Researcher: Which surface of the target does this nanobody cover?

Modeller: A mostly helical face, with an adjoining strand, on a toxin from Sphingomonadaceae. All structures and binding outcomes here are computational estimates, and none has been measured.

Researcher: The target sequence is MPKIRLTVAARQDLIAIQDHGLEYFGLEAVRVHMQGFERIFALLRTHPAAGEARPDYGDGIRAFSHRPHRVLYHVGEQTILILRILHSAMDAPSALGRRP

The starting nanobody, numbered sequentially rather than by an antibody scheme, is QLQLVESGGGLVQAGGSLRLSCTASGFTYNMGWFRQGPGKEREFVASINGLNGSTYYADSVKGRFTISRDNAKNTLYLQMNSLKSEDTAVYYCATSGLLLNLIDLDEDDLYWGKGTRVTVSS

Predicted structure:
Amino acid sequence: MPKIRLTVAARQDLIAIQDHGLEYFGLEAVRVHMQGFERIFALLRTHPAAGEARPDYGDGIRAFSHRPHRVLYHVGEQTILILRILHSAMDAPSALGRRP
Amino acid sequence: QLQLVESGGGLVQAGGSLRLSCTASGFTYNMGWFRQGPGKEREFVASINGLNGSTYYADSVKGRFTISRDNAKNTLYLQMNSLKSEDTAVYYCATSGLLLNLIDLDEDDLYWGKGTRVTVSS
């Protein structure tokens, strides 16, 4: 069963979500939202293809919604590589460095 | 830079008890214990959410080990009771710095202490 790996950018995305949530919404709201990410990561470990294929974001990229965010990831041989965790309003190709 | 320092390991007879400590140089969210026995891969032991105290345990240690945390001291504890020879391992303290369950993350995404050795004799 593959492990979850975070790119540097994805780790930074999670820290930002966590810090913003603590500042504006409080601990309980952030805890619940982060538990949602935990459930998604556990799901992806057992069902790597559960997210929607998004070839418009790049080859092999999949997306899984956790409103107001979405998890962008790639399925590797022994890993689920989390590329970014973006707010739904953000342009994914720009955030992935595929479009200026 | 976040540093984790374990202590409390040693030699103990089977059926005995030990208490491990891990002091963090700064506040962390989720912390946990892993262990690596002779000739084995590192395995998860227990974790605790540093904000609300929720805990998880590996099945092999449930009922025998208790994880706890003193937030004022930035110190994580593992109380190990009813020790068995199978518990012989180097015990490592770990954190992700995130409010995420450590068991789902690749070990390369965690911050690690240097470990403390526990030997359980017959």

Each step modifies the best design so far, the template. What do L99H, L100H, D106E and D109Y do together in the binder's CDR3 loop?

Modeller: Predicted affinity falls. Neither design has a reliable pose, so contacts cannot explain why.

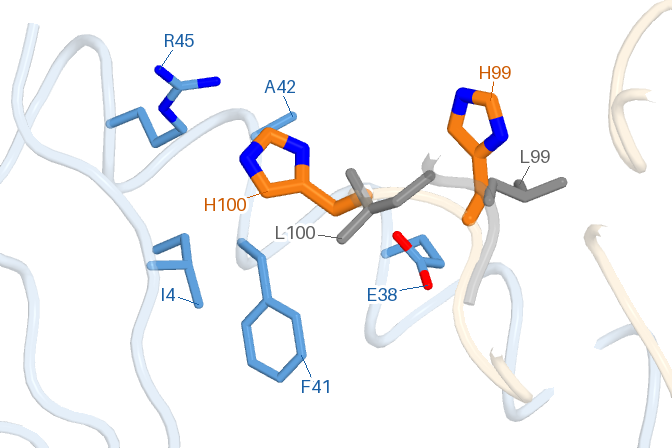
L99H and L100H near target I4, E38, F41, A42 and R45, with the old binder laid onto the new pose, old side chains gray, new ones orange and target residues blue. The close-ups each come from a single predicted structure, whose polar contacts are dashed; the text follows the consensus of the predictions, so the two can differ.

Researcher: And N101Y, in the same loop?

Modeller: It is inferior by the score. The binder's placement remains uncertain, leaving no structural explanation.

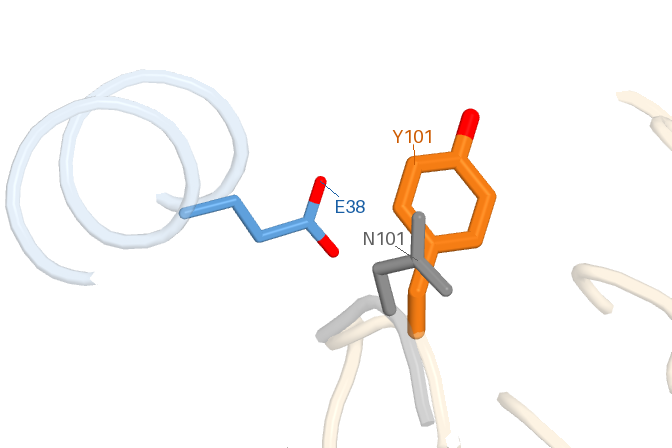
N101Y beside target E38.

Researcher: What about D109N?

Modeller: Predicted affinity rises sharply, and this becomes the template. A credible pose appears, with binder N109 resting against target L6, hydrogen-bonding to its backbone, and making a backbone hydrogen bond with target R11. In this sequence context, removing a charge from an acidic stretch may help the loop settle.

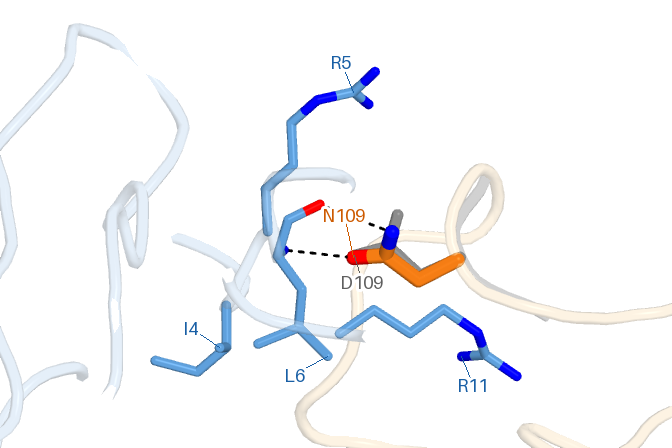
D109N with target I4, R5, L6 and R11.

Researcher: Suppose L51I in CDR2 comes with N101V, I103L and D108N?

Modeller: That variant is predicted to bind much more weakly. Binder position 108 loses its salt bridge to target R5, position 51 trades target L27 for Q35, and position 101 stops packing against target E38. Backbone hydrogen bonds at binder 101 and 103 survive. The lost charge pair may matter, but no replacement is isolated.

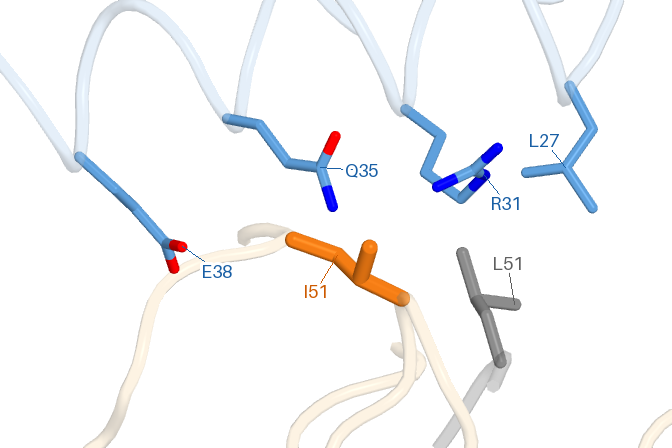
L51I with target L27, R31, Q35 and E38.

Researcher: How do L99Q, I103L, D108R and N109P fare?

Modeller: They are predicted to impair binding severely, and the pose becomes unreliable. In the template, binder L99 lies against target Q18 and M34, while binder D108 pairs with target R5. Charge reversal could repel that arginine, and proline could distort the loop, though their effects cannot be separated from the others.

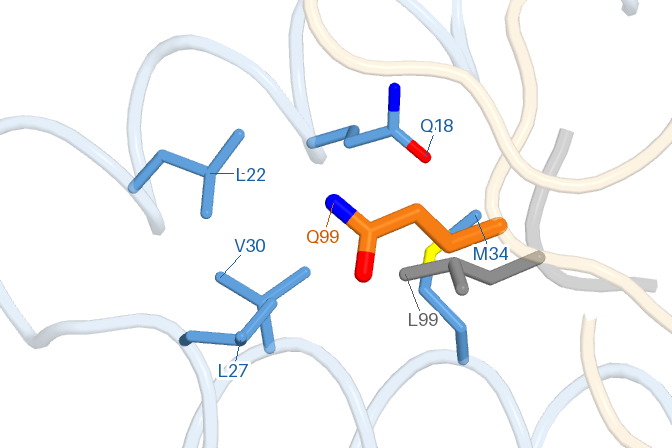
L99Q with target Q18, L22, L27, V30 and M34.

Researcher: What does N52D do in CDR2?

Modeller: Predicted affinity decreases. The asparagine only grazes target R31 and Q35, whereas aspartate forms a salt bridge with R31. However, binder L99 and N101 lose packing against target Q18 and E38, respectively, which may outweigh the new charge pair.

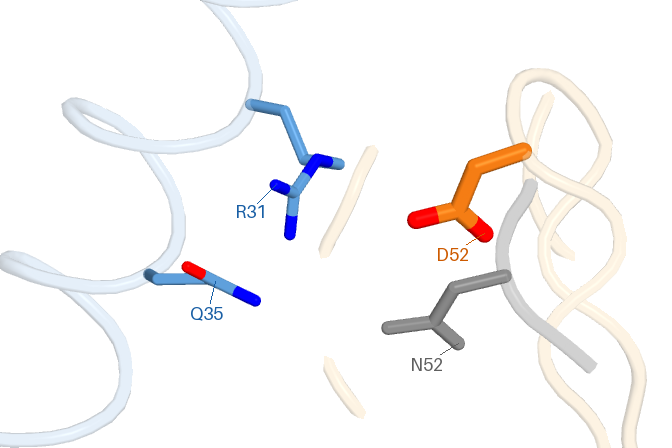
N52D with target R31 and Q35.

Researcher: And D104Y in CDR3?

Modeller: It is far inferior by the score. Tyrosine keeps the backbone hydrogen bond to target I4 and lies against target E38, A42 and R45, but gives up aspartate's salt bridge to R45. On this template, the added packing apparently fails to compensate.

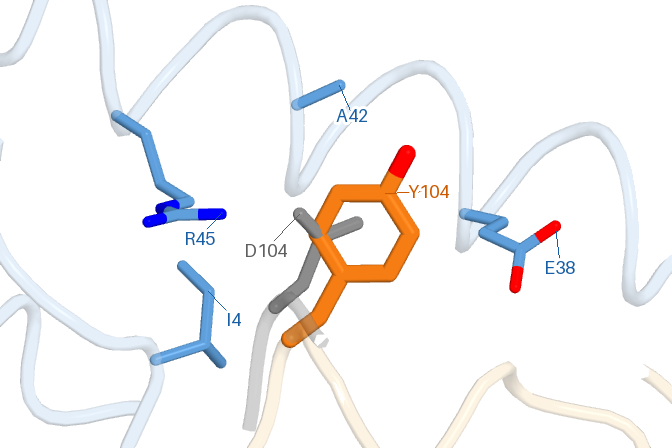
D104Y with target I4, E38, A42 and R45.

Researcher: What happens with L51I, G97D, D104Y and N109D together?

Modeller: Predicted affinity increases, and all four enter the template. Binder D97 replaces a glycine that hardly reaches target Q18, and makes a backbone hydrogen bond there. Both new aspartates form salt bridges with target R11, as position 109 leaves target L6. Binder Y104 now nestles against target I4, E38 and F41, while I51 keeps leucine's contacts with target L27 and R31.

Two of these choices, Y104 and D109, score poorly in earlier backgrounds, so their value seems to depend on their companions. This step credits no single replacement.

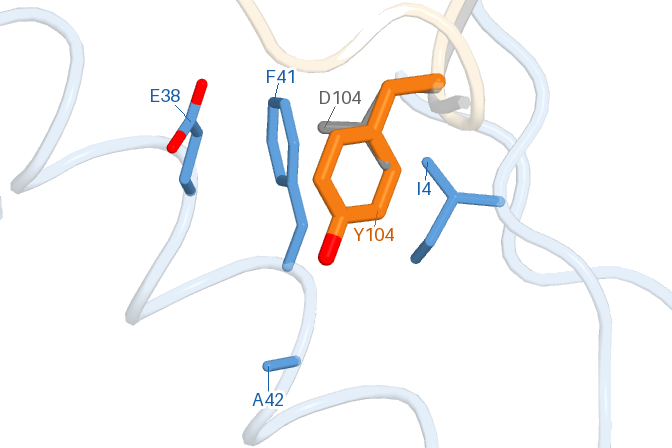
D104Y with target I4, E38, F41 and A42, the old binder laid onto the new pose.

Researcher: What about N52K?

Modeller: Predicted affinity falls steeply. Binder N52 sits against target R31, but lysine scarcely meets it, plausibly because like charges repel. Neighbouring binder I51 also loses target L27 and R31, and binder L100 loses target M34.

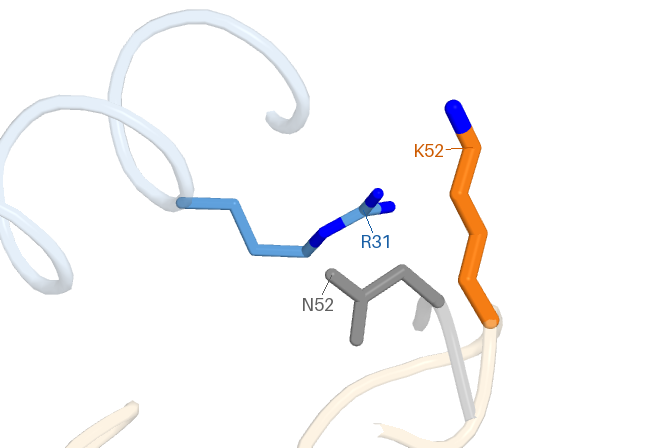
N52K beside target R31.

Researcher: How does L100N compare?

Modeller: It is predicted to bind far more weakly. The leucine rests against target M34, E38 and F41, while the asparagine variant has no dependable pose. A small polar amide probably suits this largely hydrophobic patch poorly.

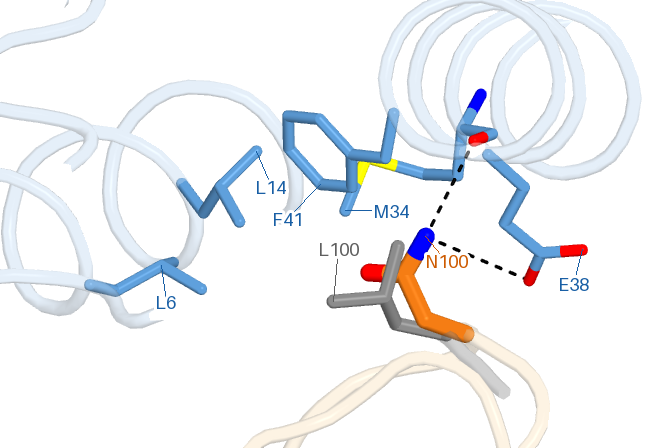
L100N with target L6, L14, M34, E38 and F41.

Researcher: And L100F?

Modeller: Predicted affinity decreases greatly here too. Phenylalanine retains leucine's partners and adds target L14 and F37, so the contacts alone do not explain the loss. The site may need leucine's size and shape as well as its hydrophobicity.

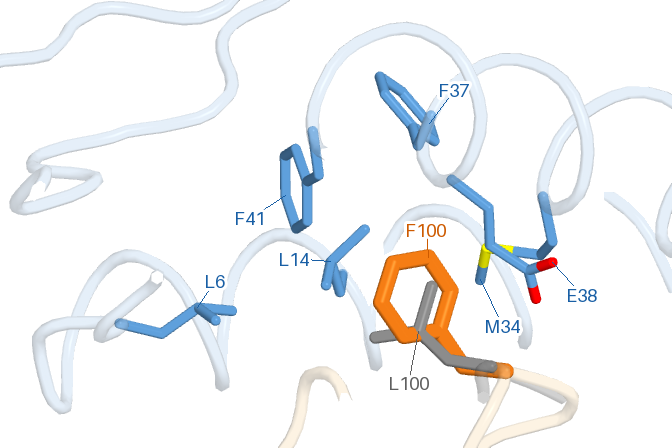
L100F with target L6, L14, M34, F37, E38 and F41.

Researcher: What does Y29E do in CDR1?

Modeller: It is predicted to impair binding. Tyrosine's contact with target L27 gives way to a salt bridge with target R31. Meanwhile, binder D97 loses its bridge to target R11, and binder I51 and N52 lose some packing. The new pair seems to cost more than it contributes.

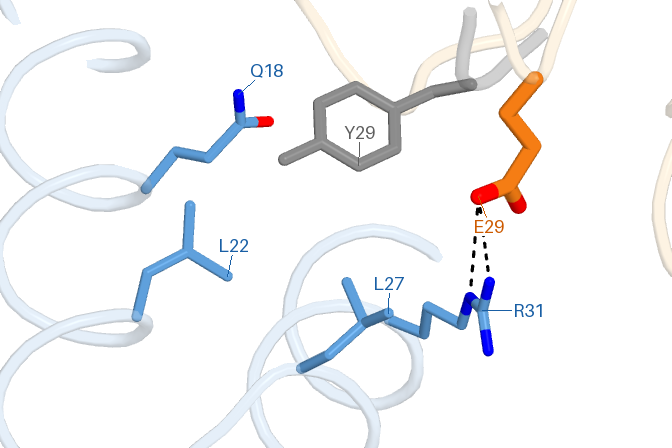
Y29E with target Q18, L22, L27 and R31.

Researcher: What about N101S?

Modeller: Serine is inferior by the score. Both residues make a backbone hydrogen bond with target E38, so the contacts leave the difference unexplained.

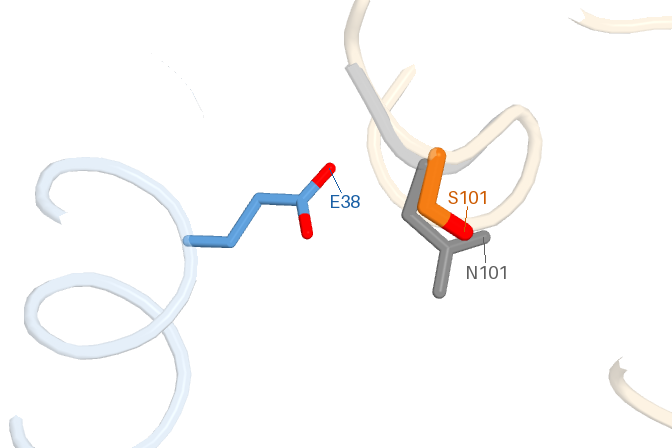
N101S beside target E38.

Researcher: And I51W?

Modeller: Predicted affinity falls. Tryptophan touches target L27 and R31 just as isoleucine does, but binder N52 loses its packing against that arginine. The bulky ring may crowd its neighbour.

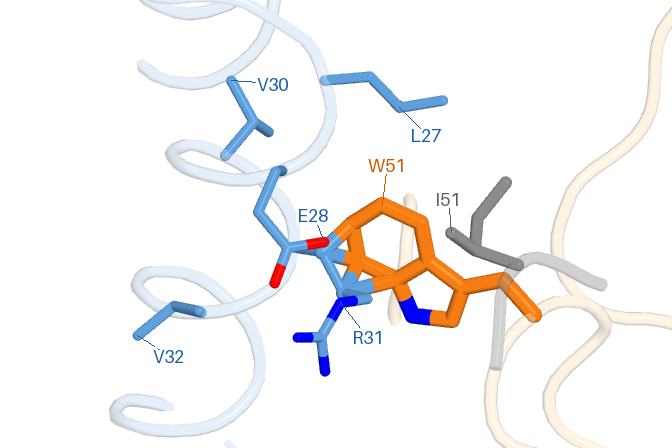
I51W with target L27, E28, V30, R31 and V32.

Researcher: What if Y104D restores the starting residue?

Modeller: The variant is predicted to bind much more weakly. Aspartate regains the salt bridge to target R45 but surrenders the ring's packing against target I4, E38 and F41. This step isolates tyrosine's value in the current template. Its contact with target F41, absent when D104Y comes alone, may explain the opposite outcomes.

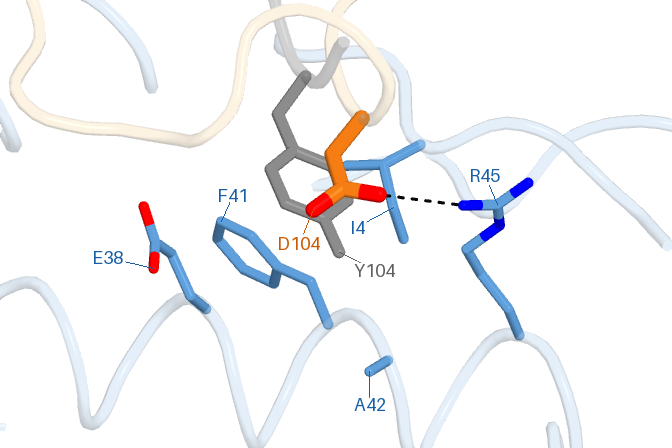
Y104D with target I4, E38, F41, A42 and R45.

Researcher: How does N30Y fare in CDR1?

Modeller: It is predicted to bind more tightly and is kept. Asparagine has no consistent target contact, whereas the longer tyrosine hydrogen-bonds to target E38. That added reach plausibly outweighs binder Y29's lost contact with target L27.

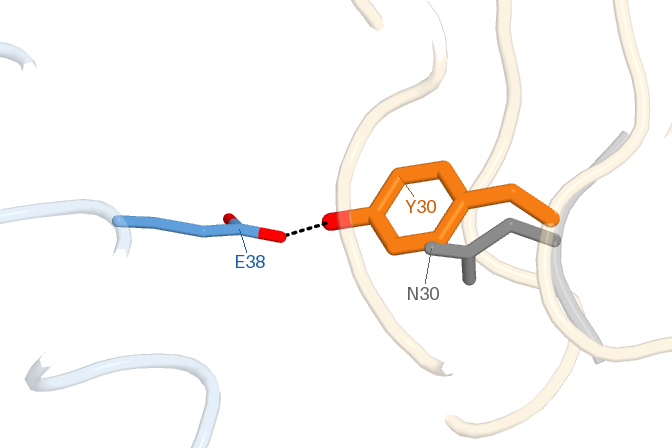
N30Y beside target E38.

Researcher: Which design is best overall?

Modeller: The one carrying N30Y, L51I, G97D and D104Y, with position 109 back at its starting aspartate. Its predicted affinity is far above the start's, and its interface is modelled with confidence.

Its sequence is QLQLVESGGGLVQAGGSLRLSCTASGFTYYMGWFRQGPGKEREFVASINGINGSTYYADSVKGRFTISRDNAKNTLYLQMNSLKSEDTAVYYCATSDLLLNLIYLDEDDLYWGKGTRVTVSS

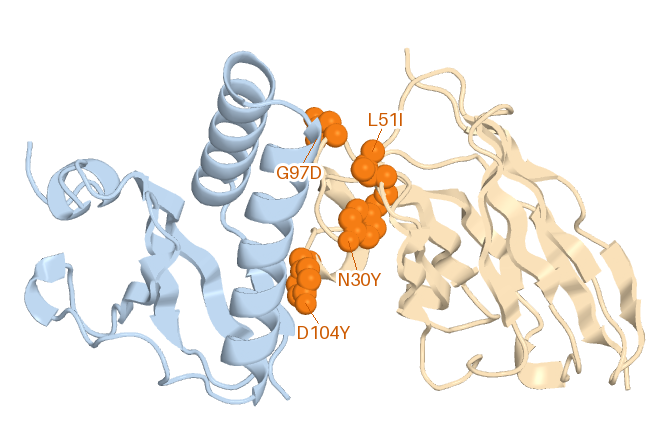
The whole final complex, with the target pale blue, the binder pale orange and side chains that differ from the start as orange spheres.

Researcher: What does this target want from a binder?

Modeller: The predictions favor an interface carried mainly by CDR3. Acidic binder residues at 97 and 109 pair with target R11. Binder L98 covers target L14, I15 and Q18, while binder L99 and N101 make backbone hydrogen bonds with target Q18 and E38. Around target F41, the preference is for leucine at binder 100 and, in this background, tyrosine at 104. The other loops contribute tyrosine at 30, reaching target E38, and an aliphatic residue at 51 with neutral asparagine at 52, beside target R31.

The predictions disfavor asparagine or phenylalanine at binder 100, serine or tyrosine at 101, tryptophan at 51, glutamate at 29 and either charge at 52. They also caution against adding a salt bridge at the expense of existing packing.